The target is a fibronectin type-III domain-containing protein from a viral metagenome, possibly a single domain of it: MGPIYTGPRIATWDAVAGATGYRVYWRTPGTHEWVDAQRVQTTGTTVDLSAVVPQGSWEICATAIDAVSESGPSNVVPWQYAVITKPVNARVQ

The starting binder is a nanobody (VHH): QVQLVESGGSLVQPGGSLRLSCAASGRTSRIFLVGWFRQAPGKEREFVAAILWSSGGTNYADSAKGRFTLSRDNTKNTVYLQMNSLKPDDTAVYYCAALDIYGKGTKKREYSYWGQGTQVTVSS

Computed backbone of the complex, before any changes:
């Protein structure tokens, strides 16, 4: 699995030859294992993290999969769910 | 929660054909991929073929290529495994399994839901 890149909302990566799909994992920072990390699967090369990952601060990685196997993880990227403060009622930038 | 029910297993002669079905019910929008596996007596369960739920893209084990065809009816929650040119070595219990879009952990080849299996016997 090659590197994963994150913006404020989207994770993206380059396609892996022979992959049927990909997994994106999120874990609590400071944990060193992915064994209990939650994940989502996709056939594409991007994931809308804000649509699938709960509020909080996370560490993110990705793997490539086929029907029977899973690659080693990508690099680990810290990522924080961007929460817009409820207006009281000022504009947020 | 997804339920899977296999059907269509029977006794056939070598060179014969058989069509297996895997009917999915429940939260079928959670299905990423459906796979067929088989297990012969005294052997480990092995991969046969898989189909992507949304696109219909297929992948086959070497033992199945050219003989087996996996398909999905877009109007039904059912996957079909057409098995042709059957050999005694194809004798096994065949299981369908589904991989959930969501899950936990990095366990290799862990499918989320399994059917109870259907027996295929190819007698020499």
């Amino acid at each position: 699995m090659g590197p994963i890149y994150t913006g404020p909302r989207i994770a993206t990566w380059d396609a892996v030859a022979g992959a049927t799909g990909y997994r994106v994992y999120w874990r609590t920072p400071g944990t060193h294992e992915w064994v209990d990390a939650q994940r989502v699967q996709t056939t594409g090369t991007t994931v809308d993290l804000s649509a699938v990952v709960p509020q909080g601060s996370w560490e993110i990685c990705a793997t490539a999969i086929d029907a029977v196997s899973e690659s080693g993880p990508s690099n680990v990227v810290p990522w924080q769910y961007a929460v817009i403060t409820k207006p009281v009622n000022a504009r947020v930038q | 929660q997804v339920q899977l029910v296999e059907s269509g297993g029977s006794l056939v002669q070598p060179g014969g054909s058989l069509r297996l079905s895997c009917a999915a019910s429940g939260r079928t929008s959670r299905i990423f991929l459906v796979g067929w596996f088989r297990q012969a007596p005294g052997k480990e369960r092995e991969f046969v073929a898989a189909i992507l739920w949304s696109s219909g893209g297929t992948n086959y084990a070497d033992s199945a290529k050219g003989r087996f065809t996996l398909s999905r009816d877009n109007t039904k929650n059912t996957v079909y495994l057409q098995m042709n040119s059957l050999k005694p070595d194809d004798t096994a219990v065949y299981y369908c399994a589904a991989l959930d879009i969501y899950g936990k952990g990095t366990k290799k080849r862990e499918y989320s839901y399994w059917g109870q299996g259907t027996q295929v016997t190819v007698s020499s």

The site spans a target strand from Asp36 to Thr42, nearby strand residues such as Arg23 and Tyr25, and a loop from Asp66 to Glu70. The nanobody's third binding loop, CDR3, hydrogen-bonds to the strand backbone through Ile101, Gly103 and Gly105. Its Phe32 and Leu52 lie near target Thr43, while its Phe47 and Tyr111 meet the target loop.

Numbering is sequential along each chain and follows no antibody scheme. Every structure here, and every gain or loss, is a computational estimate rather than a measurement.

## Candidate 1: Lys104Arg and Arg109Asn

With Lys104Arg and Arg109Asn, both in CDR3, computed binding goes up. Lys104 rests against target Gln38; arginine keeps that contact and also reaches Asp36, hydrogen-bonding to its backbone. Its broad guanidinium group is well suited to donating such bonds. Asn109 settles against target Val68, which Arg109 only grazes, and binder Tyr111 gains packing against Ala67. The credit cannot be divided between the mutations, and both are carried forward.

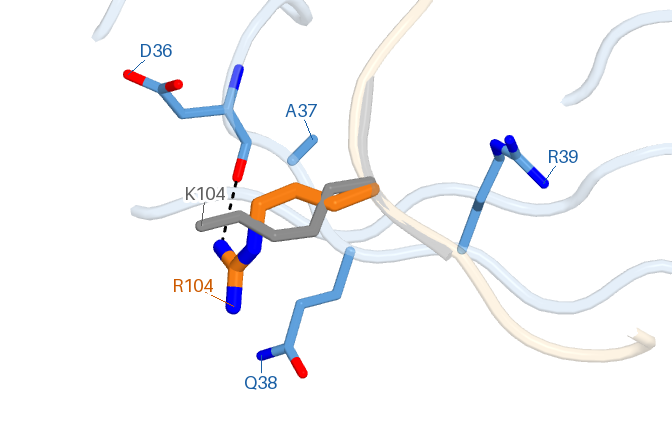
Lys104Arg beside target Asp36, Ala37, Gln38 and Arg39, with the old side chain gray, the new one orange and target residues blue. Only one of the repeated predictions is pictured each time, with dashes for its possible hydrogen bonds; the discussion ignores those that don't recur across predictions.

## Candidate 2: Gly103Phe

Gly103Phe puts an aromatic ring in CDR3, and the modelled interface deteriorates sharply. Gly103 pairs its backbone with that of target Arg39, whereas the variant cannot be placed reliably on the target. Glycine fits tight spaces and adopts backbone angles that other residues resist, and either property may matter here. Gly103 stays.

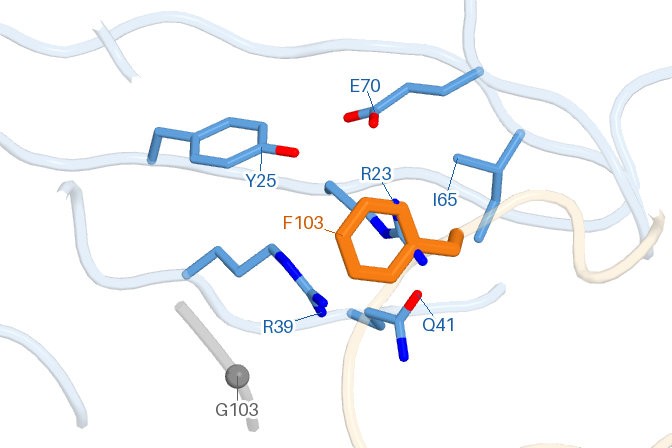
Gly103Phe laid onto the earlier design's pose, among target residues including Arg23, Tyr25 and Arg39.

## Candidate 3: Phe32Asp

Computed binding goes down steeply with Phe32Asp, in CDR1. The phenylalanine ring covers target Gln41, Thr42 and Thr43; with aspartate, no dependable binding arrangement emerges. Even polar residues offer carbon surfaces for packing, and a short, charged side chain probably covers them poorly while being costly to remove from water. The mutation is dropped.

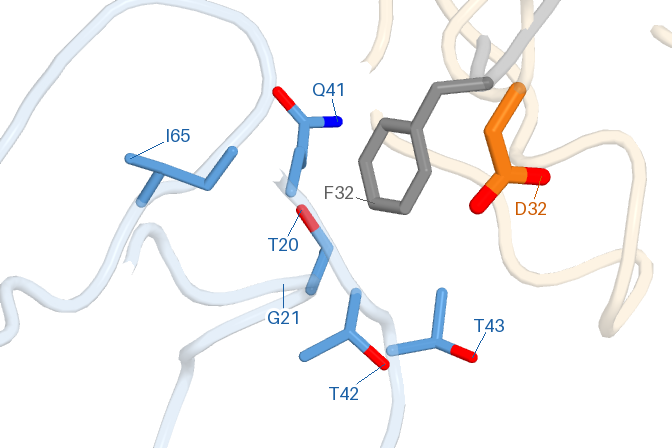
Phe32Asp with target residues including Gln41, Thr42 and Thr43.

## Candidate 4: Gly103His

Gly103His brings a smaller, more polar ring to position 103, and computed binding goes far down. The model again finds no convincing placement, so the backbone bond to target Arg39 cannot be assessed. Since phenylalanine and histidine fare alike, bulk or lost backbone freedom is a likelier cause than hydrophobicity. Glycine is retained.

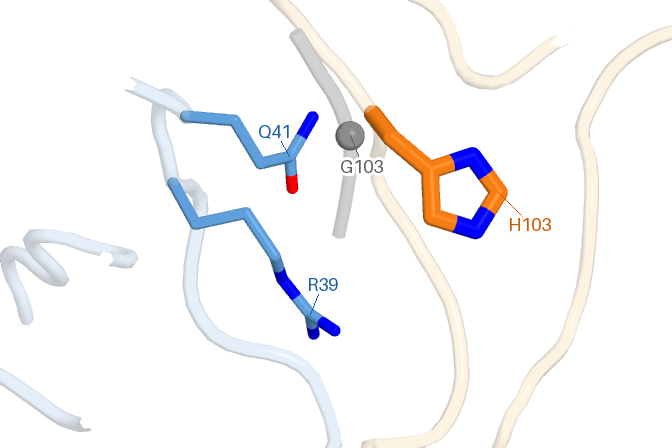
Gly103His with target Arg39 and Gln41.

## Candidate 5: Arg104Ile

The modelled interface deteriorates greatly under Arg104Ile. Arginine lies along target Asp36 and Gln38 and donates a hydrogen bond to the Asp36 backbone, while the variant's position on the target is uncertain. Both lysine and arginine support a defined complex, suggesting a preference for length, flexibility or positive charge that the branched, nonpolar isoleucine cannot meet. Candidate 1 remains the best design so far.

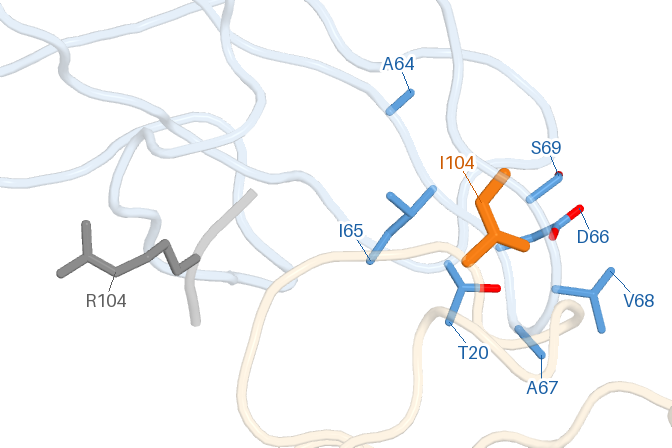
Arg104Ile laid onto the earlier design's pose, with target Thr20 and Ala64 through Ser69.

## Candidate 6: Asn109Trp

Asn109Trp places a large aromatic group in CDR3, and computed binding goes up sharply. Where asparagine meets only target Val68, tryptophan spreads across Arg23, Ile65, Ala67, Val68, Ser69 and Glu70. Its flat indole suits a surface built from nonpolar side chains and the carbon stems of charged ones, which plausibly explains the gain.

Elsewhere, the backbones of binder Asp100, Ile101 and Tyr102 gain hydrogen bonds to target Arg39, while Thr106 loses its packing against target Tyr25. Tryptophan may therefore also influence how the rest of CDR3 sits. This becomes the best design so far.

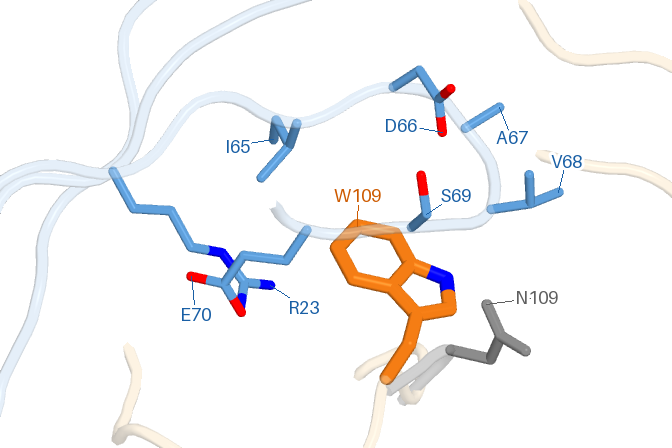
Asn109Trp with target Arg23 and Ile65 through Glu70.

## Candidate 7: Arg104Thr and Tyr111Thr

When Arg104Thr and Tyr111Thr are combined in CDR3, the modelled interface deteriorates severely. Beforehand, Arg104 lies along target Asp36 to Gln38 and Tyr111 against Ala67, each hydrogen-bonding to the target backbone. Afterwards, the complex cannot be modelled with confidence. Threonine can form hydrogen bonds but may be too short for these. Either mutation could be responsible, and neither is kept.

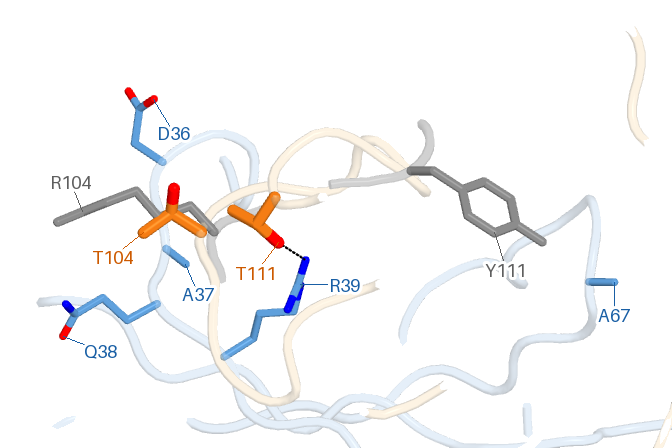
Arg104Thr and Tyr111Thr with target Asp36 through Arg39 and Ala67.

## Candidate 8: Phe32Tyr

Phe32Tyr adds a hydroxyl to the CDR1 ring, and computed binding goes down by a wide margin. The original packing over target Gln41 to Thr43 gives way to an uncertain placement. Perhaps the hydroxyl lacks room or a bonding partner. Together with the aspartate result, this suggests a preference for a nonpolar side chain, and Phe32 stays.

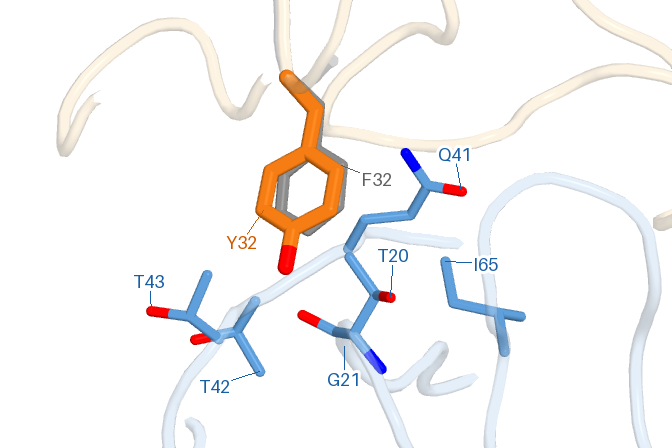
Phe32Tyr laid onto the earlier design's pose, with target Thr20, Gly21, Gln41 through Thr43 and Ile65.

## Candidate 9: Trp109Arg

Trp109Arg restores the starting residue, and the modelled interface deteriorates markedly. Tryptophan's broad packing is replaced by a hydrogen bond to the backbone of target Val68. The backbone bonds from binder Asp100, Ile101 and Tyr102 to target Arg39 also disappear. This supports the idea that the indole both covers the target loop and helps seat CDR3, so Trp109 is retained.

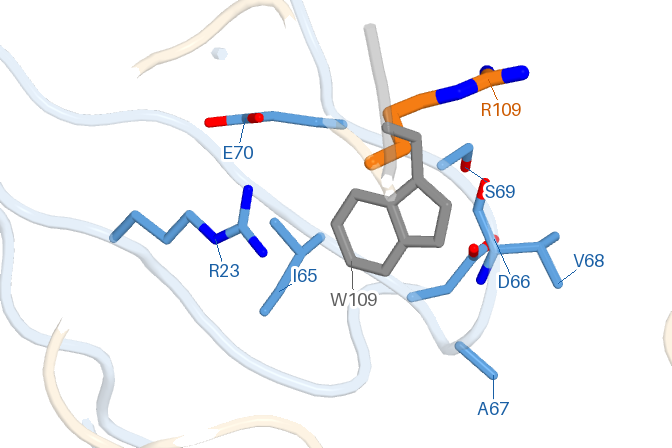
Trp109Arg with target Arg23 and Ile65 through Glu70.

## Candidate 10: Leu33Ile

Leu33Ile swaps one isomer for another in CDR1, and computed binding goes down heavily. Leucine only brushes target Thr20, yet the variant has no trustworthy bound arrangement. The contacts do not explain this. Moving the branch closer to the backbone might disturb the nanobody's own packing or shift neighboring Phe32. Leucine stays.

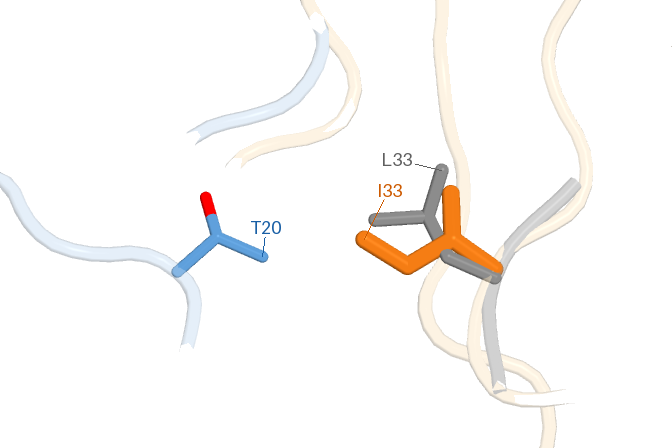
Leu33Ile laid onto the earlier design's pose, with target Thr20.

## Candidate 11: Ala50Val

With Ala50Val in CDR2, the modelled interface deteriorates substantially. Valine packs against target Ala67, which alanine scarcely reaches, and binder Thr106 regains contact with target Tyr25. However, the backbones of binder Asp100, Ile101 and Tyr102 lose their bonds to target Arg39. The extra bulk may shift the binder, buying local packing at the expense of a more valuable network. Ala50 is kept.

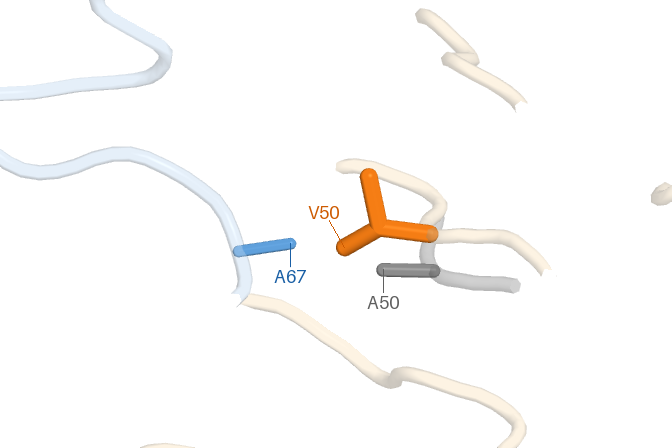
Ala50Val with target Ala67.

## Candidate 12: Ser112Asp

Ser112Asp adds a negative charge near the end of CDR3, and the modelled interface improves. Serine makes only glancing contact with target Arg39, whereas aspartate forms a salt bridge with it. Pairing these opposite charges may also steady an arginine that already bonds to the CDR3 backbone. Asp112 joins Arg104 and Trp109 in the best design so far.

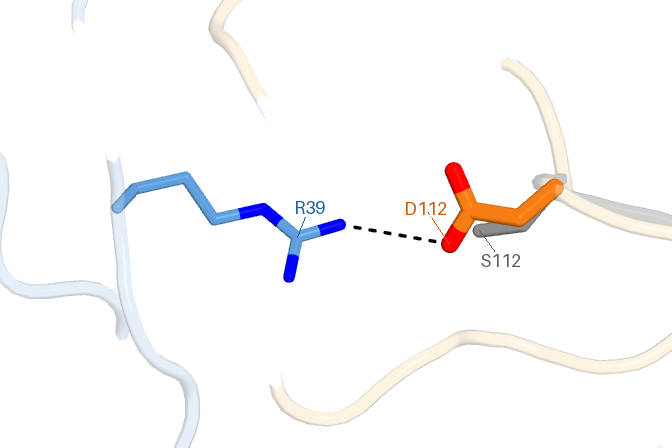
Ser112Asp with target Arg39.

## Candidate 13: Gly103Glu and Gly105Ala

Computed binding goes down when Gly103Glu and Gly105Ala are made together in CDR3. Glu103 preserves the backbone pairing with target Arg39, so glycine is not strictly required for it; a flexible chain may fit where rings do not. Ala105 packs against target Tyr25, Val35 and Ala37 and keeps the backbone bond to Ala37, but loses the one to Asp36.

Binder Tyr102 also loses its bond to target Arg39, Arg104 leaves Ala37, and Trp109 switches its hydrogen bond from the backbone of Ala67 to that of Val68. Neither mutation can be blamed alone, and both glycines remain.

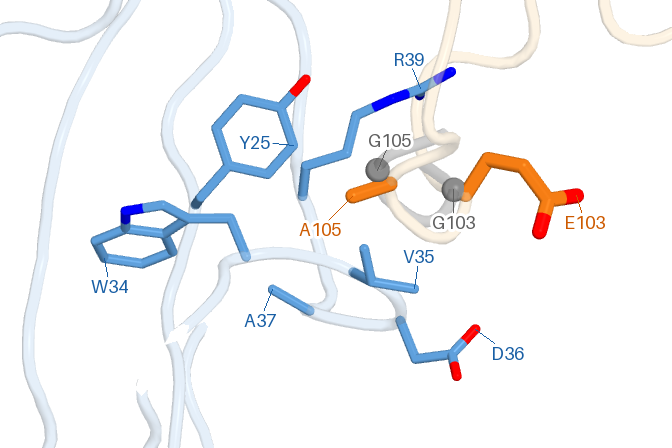
Gly103Glu and Gly105Ala with target Tyr25, Trp34 through Ala37 and Arg39.

## Candidate 14: Leu99Gly

Leu99Gly removes a side chain near the start of CDR3, and computed binding goes down drastically. Leucine has only marginal contact with target Arg23 and Gln41, too little to explain why the variant cannot be docked reliably. It may brace the loop from within, whereas glycine would leave a gap and a looser backbone. The mutation is discarded.

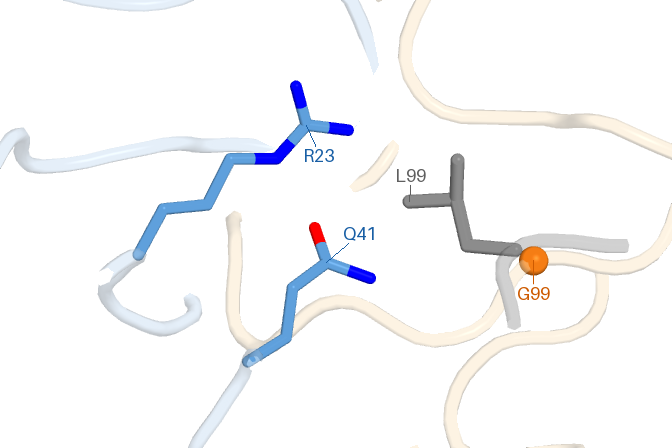
Leu99Gly laid onto the earlier design's pose, with target Arg23 and Gln41.

## Candidate 15: Asp112Pro

After Asp112Pro, the modelled interface deteriorates sharply. The salt bridge to target Arg39 is gone, and proline makes no lasting contact in its place. Binder Leu52 also loses its packing against target Thr20. Proline restricts the backbone as well as removing the charge, so both effects may contribute. Asp112 stays.

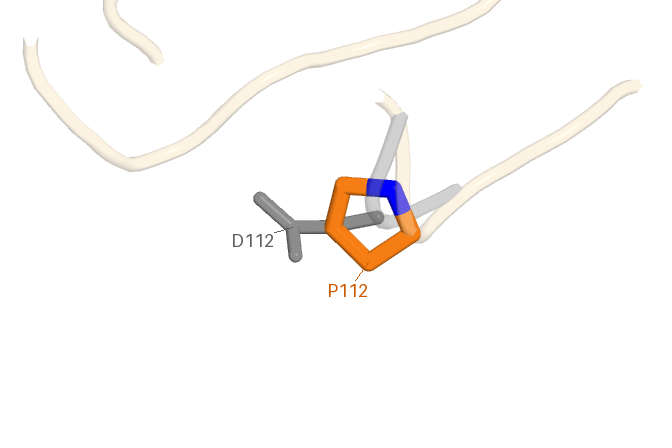
Asp112Pro with the old binder laid onto the new pose and no target residue near enough to draw.

## Candidate 16: Tyr102His

Tyr102His shrinks a CDR3 ring, and computed binding goes down. Histidine keeps the backbone bond to target Arg39 and the packing against Val40, but no longer reaches Val52. Tyrosine's larger ring probably covers these nonpolar side chains better, and it is retained.

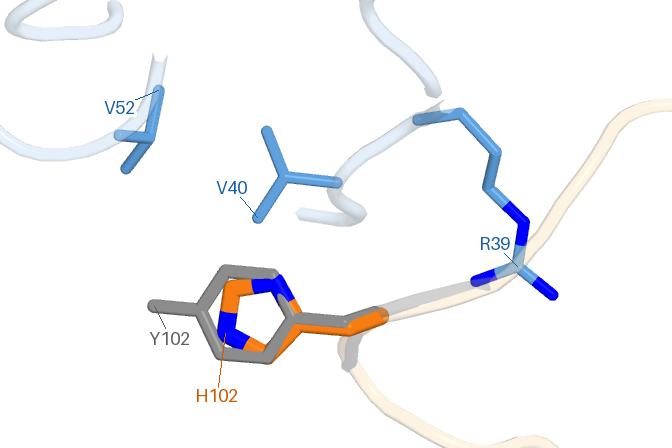
Tyr102His with target Arg39, Val40 and Val52.

## What the predictions favor

The best design overall is candidate 12. It differs from the start by Lys104Arg, Arg109Trp and Ser112Asp, with far better computed binding and a confidently modelled interface.

Its sequence is: QVQLVESGGSLVQPGGSLRLSCAASGRTSRIFLVGWFRQAPGKEREFVAAILWSSGGTNYADSAKGRFTLSRDNTKNTVYLQMNSLKPDDTAVYYCAALDIYGRGTKKWEYDYWGQGTQVTVSS

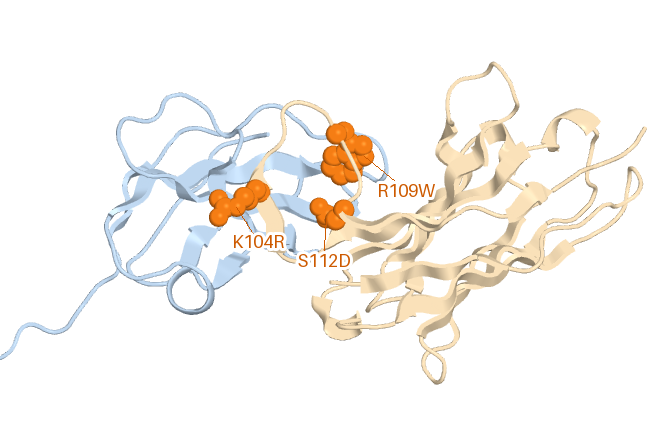
The whole final complex, with the target pale blue, the binder pale orange and side chains that differ from the start as orange spheres.

The predictions favor a CDR3 whose backbone, from Asp100 to Gly105, bonds along the target strand around Arg39. Around that core, they favor a broad aromatic at binder position 109 to cover target Arg23 and the Ala67 to Glu70 stretch, an acid at 112 to pair with Arg39, and tyrosine at 102 to span Val40 and Val52. A long, positive hydrogen-bond donor suits position 104, and a nonpolar phenyl ring suits 32. Binder Phe47, Leu52, Lys107 and Tyr111 add contacts, though none is tested alone.

The models disfavor rings at 103, polar replacements at 32, short branched residues at 104 and proline at 112. They also favor keeping Leu33, Ala50 and Leu99, although these hardly touch the target, and avoiding extra packing that comes at the cost of the CDR3 backbone's hydrogen bonds.